How does an antibody grip a surface that offers so little to hold? This site on a bacterial acetyltransferase of the GNAT family consists largely of alanine-rich helices beside a pair of strands joined by a short turn. Alanine presents only a methyl group, so a binder must make what it can of shallow nonpolar surfaces and exposed backbone.

Target sequence: MADITYRTMQAADIPAALALWRTIPGLALDAADEPAALAAFLARNPGLSDIALADGAIIATLLCGEDGRRATFYHLAVAADWRGQGIARQLLARAEDRLRARGILKMRLLVLGDNALGNAYWPKQGWRQQSELNYYSKSLI

Starting antibody Fv: VH: QVQLVQSGAEVKKPGASVKVSCKAFGYTYTGADIHWVRQAPGQGLEWVGWINFVLGITNYAQKFQGRVTMTRDTSISTAYMELSRLRSDDTAVYYCARVSVDGPPLDIWGQGTMVTVSS VL: DIQMTQSPSSVSASVGDRVTIACRASESIFNALNWYQQRPGKAPQLLIYAADRLESGVPSRFSGSGSGTDFTLTINSLQPEDFATYYCQQLLYWPLTFGGGTKLEIK

Predicted structure:
Amino acid sequence: MADITYRTMQAADIPAALALWRTIPGLALDAADEPAALAAFLARNPGLSDIALADGAIIATLLCGEDGRRATFYHLAVAADWRGQGIARQLLARAEDRLRARGILKMRLLVLGDNALGNAYWPKQGWRQQSELNYYSKSLI
Amino acid sequence: QVQLVQSGAEVKKPGASVKVSCKAFGYTYTGADIHWVRQAPGQGLEWVGWINFVLGITNYAQKFQGRVTMTRDTSISTAYMELSRLRSDDTAVYYCARVSVDGPPLDIWGQGTMVTVSS
Amino acid sequence: DIQMTQSPSSVSASVGDRVTIACRASESIFNALNWYQQRPGKAPQLLIYAADRLESGVPSRFSGSGSGTDFTLTINSLQPEDFATYYCQQLLYWPLTFGGGTKLEIK
């Protein structure tokens, strides 16, 4: 039986995390997920992002950043064979503890509209959909 | 005390294949991400590829793509690297190295397996 | 691929000397850099990870510094067991790549 451990993501973990993400259906990678961009993200947000390891093999991730006002999560990903074991909940609990210690009062994430599982999961975890807001983006490239 | 023990030296002819094993031993060992690295005599270190021991996901250096296969048997805590269509310039010591749960990446290396390819 | 350039390729030094080995990456690898010691006929042994963190059991006379593209391994007060070949390695990009090595020889 494999033991599951959790630790903060380091720059050296990025290639293995990318390999995991490429196996996750519906997880889109873009320029922000190039290794240098991810390393810069980790450097700006030290100690906030995590990986889960089954006996030393990466099986799950959570990226977390904060800007002094709110935190944002990205790439909460759990390998298919390891879902339903509380790994996502543990990753979130670890991130919440760190964010509280930093004085961050609110955390947020985005879920694709057609992601039925995600849109069912988050309300059950006590998250509120912000239906009164519109999300806008504009590329700087 | 995690230890990686590799299979013994191999002598092969050009065109053959070799399969090197890497067995993990330890008080609580089960599996870990494994990198394979080789070193030709008198030369530096060259990455061959990686396998996620639990998930079986792999990534190979481009120069070995199509000739290398990395697999594992979780029931015996063993990773394998098979290199086919051997050439004389594949003569090298082949190492496995692991990514540690509690330690830095590539902190534990196997003893190495010498593969000699000669006609 | 990320090219790792080590210098010098060899160094002659005496016991008690201070030695500095340089490693340059062809583009930023942030702090994703390991240093290894390799004695003849043996597997590499990890000395430094994350550019400046000392591996457990490694003597404190070893230290690492740098980030981005330029990195340094320093050995203070060389001991007889330190005469070996040293490699740097970047871990941000696959394929993982190593420096060409620095052979440290007794003078």

All structures and binding outcomes here come from computation, and none has been measured. Antibody residues carry H: for the heavy chain or L: for the light, and target residues have no prefix. Numbering runs sequentially along each chain, without an antibody scheme. Each variant is compared with the template, the best design so far.

## Variant 1: L:L92I

L:Leu92, in CDR-L3, lies against Ala11, Ile14, Pro35 and Ala39. Replacing it with isoleucine is predicted to impair binding severely. The complex can no longer be modelled with confidence, so the new contacts are unknown. Because the two residues are isomers, shape is the likely problem: isoleucine branches closer to the backbone.

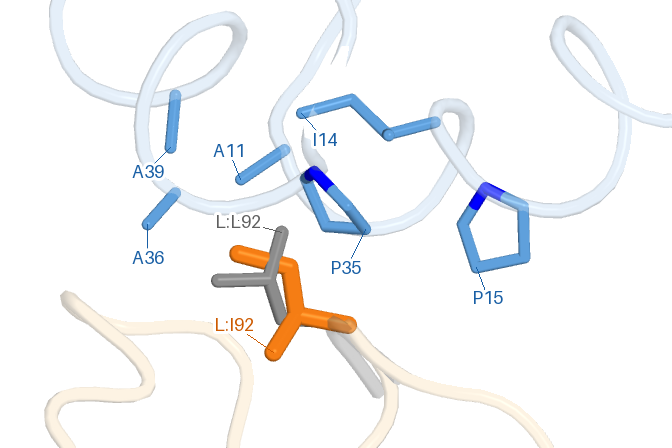
L:L92I near Ala11, Ile14, Pro35 and Ala39, with the old side chain gray, the new one orange and target residues blue. Here and below, any dashes link polar atoms that lie close in one sampled model; only those that persist from model to model count as bonds in the text.

## Variant 2: L:W94L

Leucine replaces L:Trp94, which covers Pro15, Ala16 and Ala19 on a helix. The mutation is expected to reduce affinity greatly, and no reliable binding arrangement emerges. Leucine probably cannot span these small residues as the broad indole ring does.

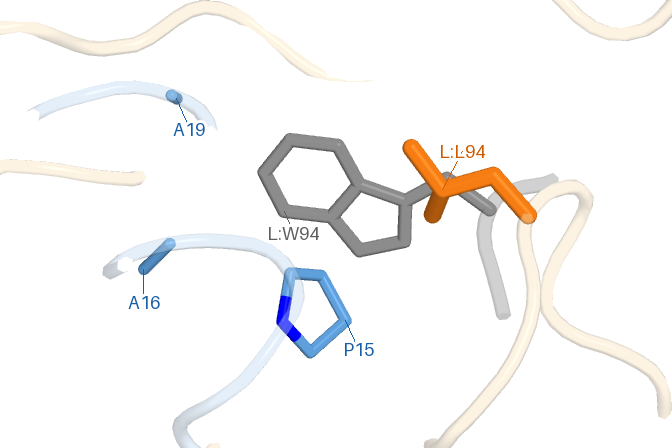
L:W94L beside Pro15, Ala16 and Ala19.

## Variant 3: H:A32S

In CDR-H1, H:Ala32 touches Gly56 and shares a backbone hydrogen bond with Asp55. Serine here is predicted to improve binding, and this variant becomes the template. H:Ser32 keeps the Gly56 contact but gives up the bond, while H:Val101 gains a backbone hydrogen bond to Arg7. The benefit may therefore come from how the loops settle together.

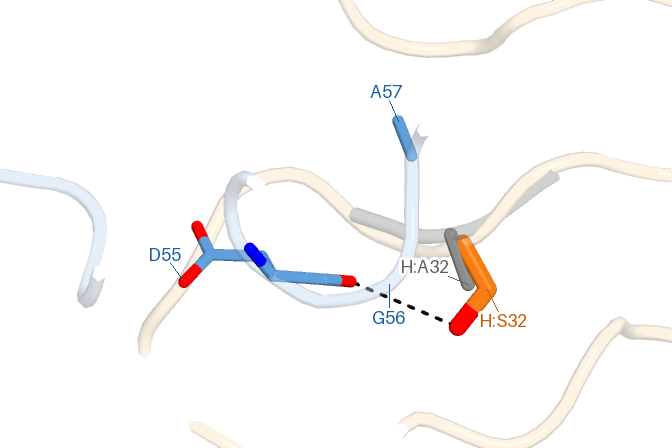
H:A32S with Asp55, Gly56 and Ala57.

## Variant 4: H:G103D

H:Gly103, which only grazes Arg7 from CDR-H3, becomes aspartate. Predicted affinity falls sharply. The aspartate finds no lasting partner. H:Asp102 gains a salt bridge to Arg7 and H:Val101 reaches Ala12, but H:Val101 loses its Thr5 contact and Arg7 bond, and H:Thr30 its bond to Asp55. Glycine may permit a loop shape worth more than the new salt bridge.

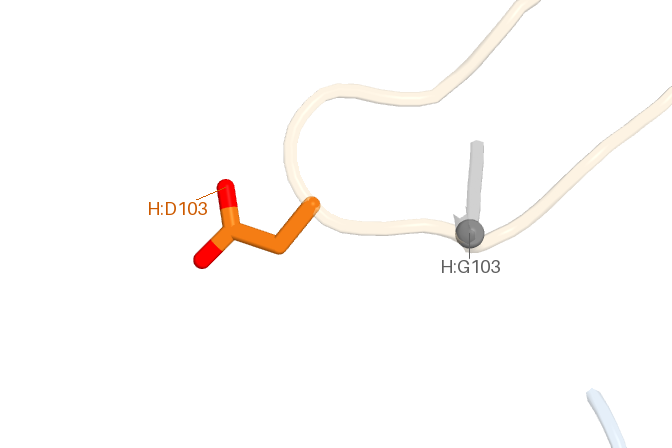
H:G103D, with the old binder laid onto the new pose and no target residue near enough to draw.

## Variant 5: H:V99T

Threonine replaces H:Val99, a CDR-H3 residue with marginal contact to Gly56. This is expected to reduce affinity. H:Thr99 has no stable target contact, and both the H:Thr30 bond to Asp55 and the H:Ser32 contact with Gly56 disappear. The two side chains are similarly shaped, which suggests that valine's nonpolar character helps support CDR-H1.

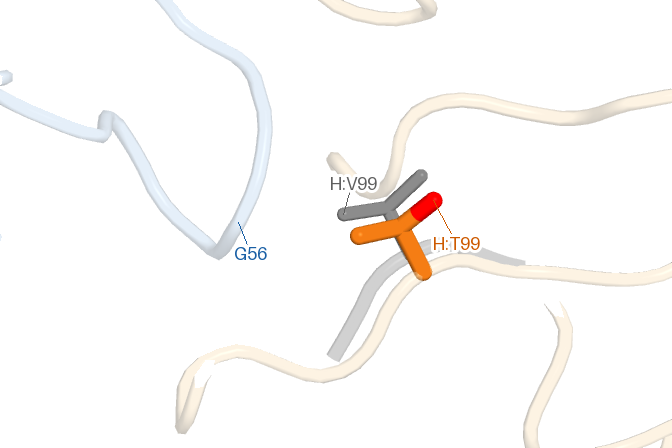
H:V99T near Gly56.

## Variant 6: H:V101P

H:Val101 rests on Thr5 and makes the backbone hydrogen bond to Arg7. Mutation to proline is expected to enhance affinity, so it joins H:A32S in the template. H:Pro101 retains the bond and exchanges Thr5 for Asp55 and Gly56, while H:Pro105 now meets Ala12. Proline's ring restricts the backbone, plausibly holding CDR-H3 in a shape that suits the turn.

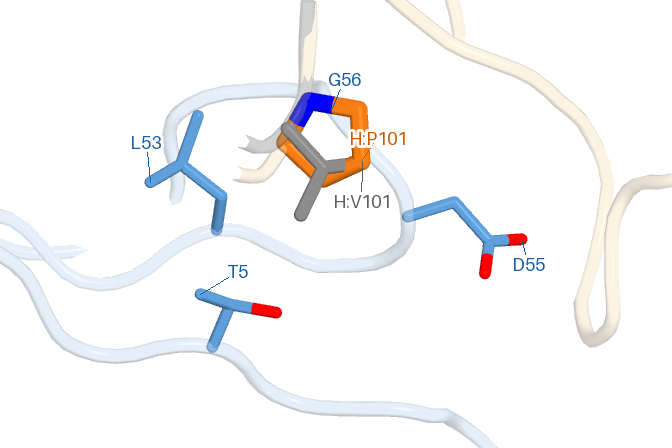
H:V101P among Thr5, Leu53, Asp55 and Gly56.

## Variant 7: H:V99S

H:Val99, still just brushing Gly56, now becomes serine. The change is predicted to impair binding. Serine does not engage the target consistently, H:Thr30 loses its backbone bond to Asp55, and H:Pro105 leaves Ala12. As with threonine, a polar residue seems to brace the surrounding loops less well.

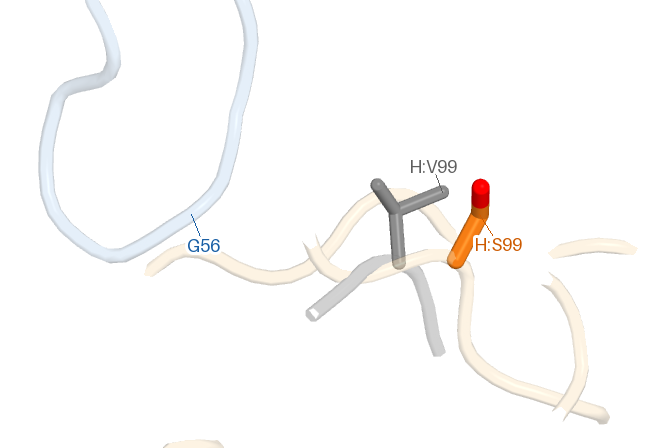
H:V99S near Gly56.

## Variant 8: H:S32G

Glycine removes the side chain of H:Ser32, which contacts Gly56. Predicted binding is essentially unchanged, and serine stays. H:Gly32 trades that contact for a backbone hydrogen bond with Asp55. The two may compensate, and the serine hydroxyl appears dispensable.

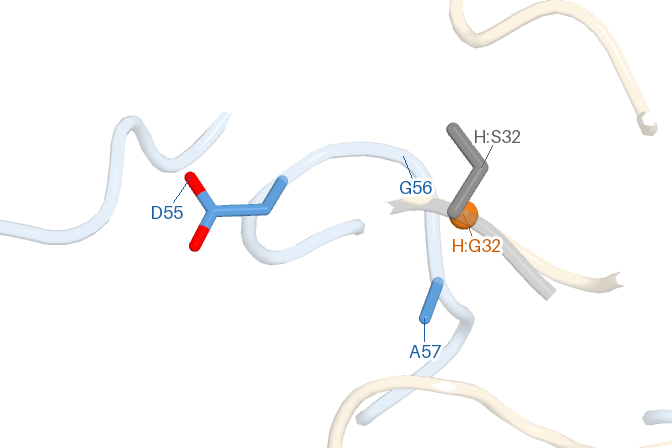
H:S32G with Asp55, Gly56 and Ala57.

## Variant 9: H:V54A

H:Val54 of CDR-H2, lying against Ala57 and Trp82, is trimmed to alanine. Affinity is expected to stay about the same, and the template keeps valine. Alanine retains only Trp82, H:Leu55 loses Ile59, and H:Tyr29 picks up Met1. That gain may offset the lost packing.

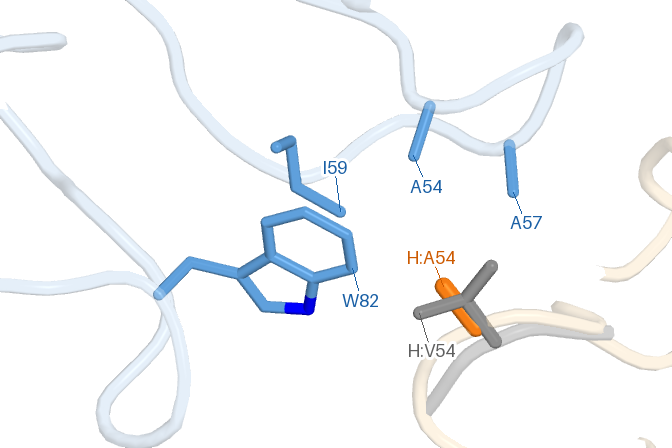
H:V54A beside Ala54, Ala57, Ile59 and Trp82.

## Variant 10: L:L92Y

Tyrosine takes the place of L:Leu92 among Ala11, Ile14, Pro35 and Ala39. A large reduction in affinity is predicted, with no trustworthy model of the complex. The ring is probably too bulky. Together with the isoleucine result, this suggests a space closely matched to leucine.

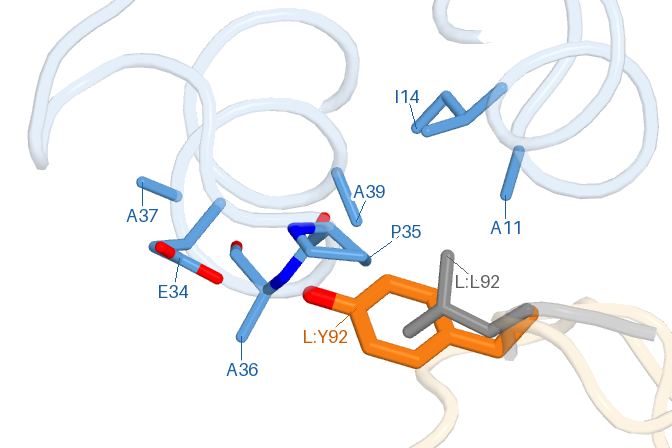
L:L92Y laid onto the earlier design's pose, near Ala11, Ile14, Pro35 and Ala39.

## Variant 11: H:D33G

H:Asp33 touches Ala57 and pairs its backbone with that of Gly56. Substituting glycine is predicted to impair binding greatly. Both contacts lapse, as does the H:Thr30 bond to Asp55. Glycine could in principle make the same backbone bond, so added flexibility is a likely cause: backbone contacts can depend on side chains to position them.

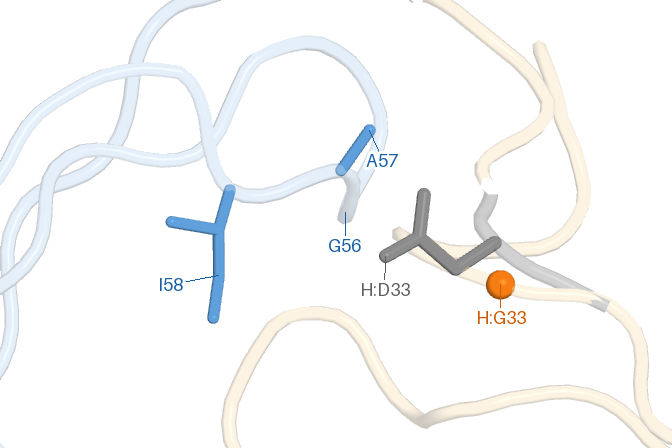
H:D33G with Gly56, Ala57 and Ile58.

## Variant 12: H:Y29S

H:Tyr29, which leans on Asp55 from CDR-H1, becomes serine. The prediction shows little change in binding, and the template stands. Serine only skims Met1, suggesting that the ring's contact with Asp55 contributes little.

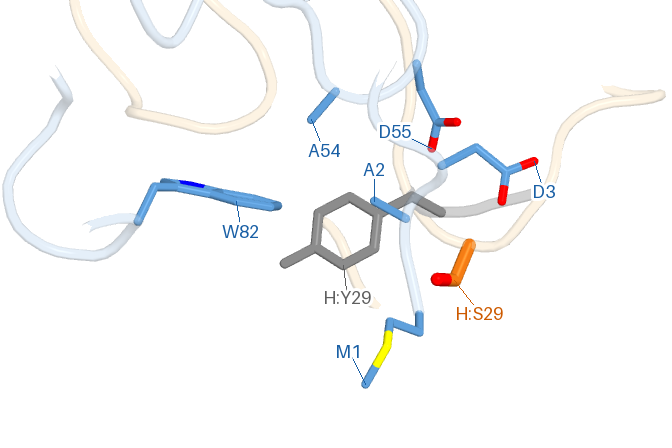
H:Y29S near Met1, Ala2 and Asp55.

## Variant 13: H:Y29R

Arginine next replaces the same tyrosine beside Asp55. Expected affinity again holds level, so tyrosine remains. H:Arg29 hydrogen-bonds to the Met1 backbone and lies along Met1 and Ala2, without forming a salt bridge to Asp55. Chain ends are often mobile, which may make such contacts worth little.

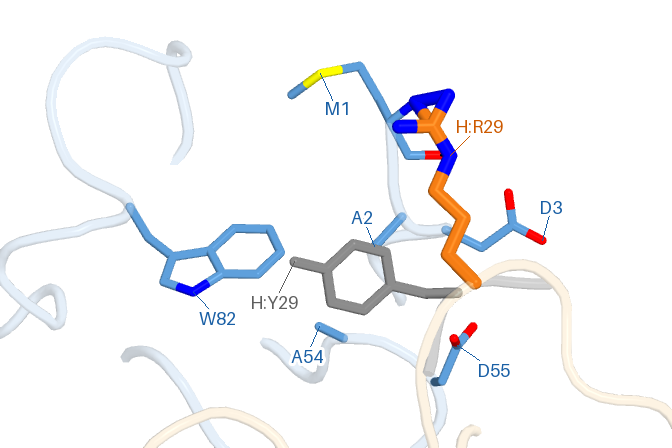
H:Y29R near Met1, Ala2 and Asp55.

## Variant 14: H:L55D

In CDR-H2, H:Leu55 contacts Ile59 and Ala79. Aspartate in its place is expected to reduce affinity drastically, and the antibody's placement becomes uncertain. The likely cost is lost hydrophobic contact, compounded by stripping water from a charge that this patch cannot satisfy.

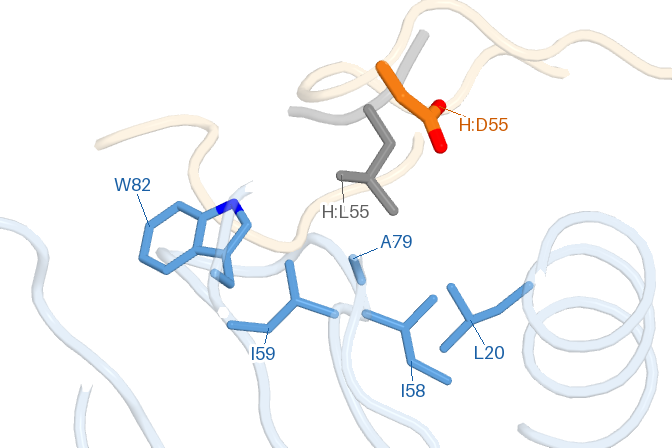
H:L55D laid onto the earlier design's pose, near Ile59, Ala79 and Trp82.

## Variant 15: H:Y27F

Phenylalanine removes the hydroxyl from H:Tyr27, a CDR-H1 residue that scarcely reaches Asp55. The mutation is predicted to impair binding. H:Phe27 keeps no regular target contact, H:Thr30 loses its bond to Asp55, and H:Ser32 parts from Gly56. The hydroxyl may help organize the loop.

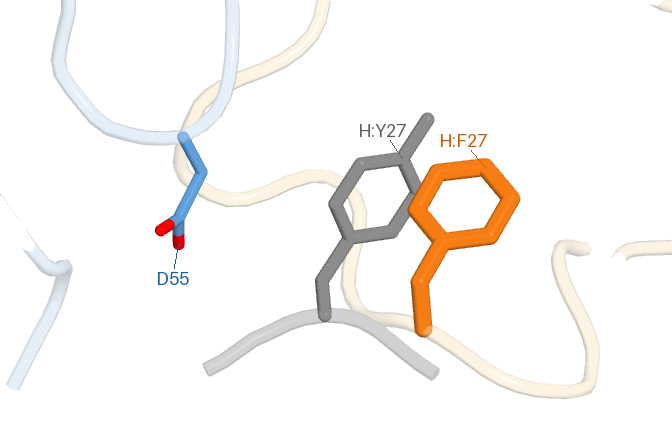
H:Y27F near Asp55.

## Variant 16: L:L91I

L:Leu91, which meets Ala12 from CDR-L3, becomes isoleucine. Reduced affinity is expected. Isoleucine still touches Ala12, so the contacts do not explain the result.

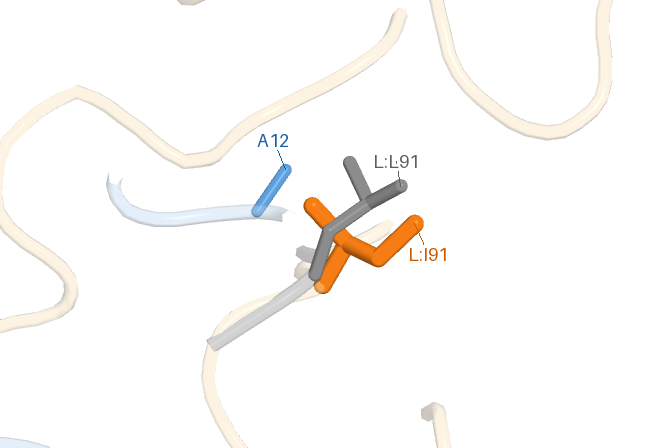
L:L91I beside Ala12.

## The design and its interface

The best design carries H:A32S and H:V101P. Together they are predicted to improve binding greatly over the start, and the interface is modelled with confidence.

Final sequence: VH: QVQLVQSGAEVKKPGASVKVSCKAFGYTYTGSDIHWVRQAPGQGLEWVGWINFVLGITNYAQKFQGRVTMTRDTSISTAYMELSRLRSDDTAVYYCARVSPDGPPLDIWGQGTMVTVSS VL: DIQMTQSPSSVSASVGDRVTIACRASESIFNALNWYQQRPGKAPQLLIYAADRLESGVPSRFSGSGSGTDFTLTINSLQPEDFATYYCQQLLYWPLTFGGGTKLEIK

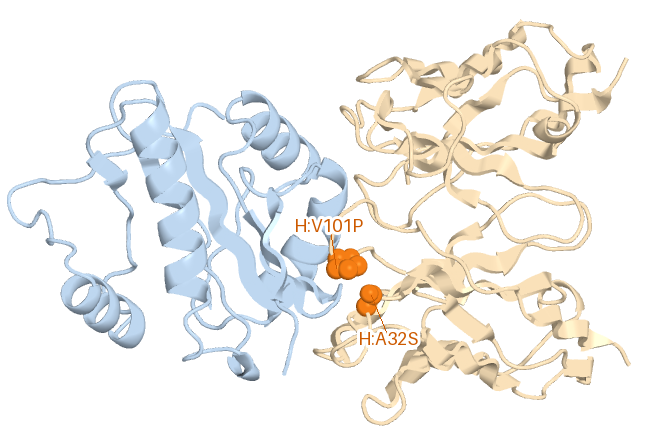
The whole final complex, with the target pale blue, the binder pale orange and the side chains changed by H:A32S and H:V101P as orange spheres.

On the target's nonpolar surfaces, the predictions favor hydrophobic side chains of particular shapes: L:Leu92 between the helices, L:Leu91 on Ala12, the broad L:Trp94 across Pro15, Ala16 and Ala19, and H:Leu55 against Ile59 and Ala79. H:Trp50, H:Asn52, H:Ile57 and L:Phe30 also contact the site but remain untested.

Around the Asp55 and Gly56 turn, they favor loops positioned for backbone hydrogen bonding, with serine or glycine at H:32, aspartate at H:33 and proline at H:101. H:Tyr27, H:Val99 and H:Gly103 are worth keeping although they hardly touch the target, whereas H:29 and H:54 tolerate the substitutions tried.

The predictions argue against putting charge on the Ile59 patch, reshaping the CDR-L3 leucines, shrinking L:Trp94, making H:99 polar, or otherwise unsettling the loops that meet the turn.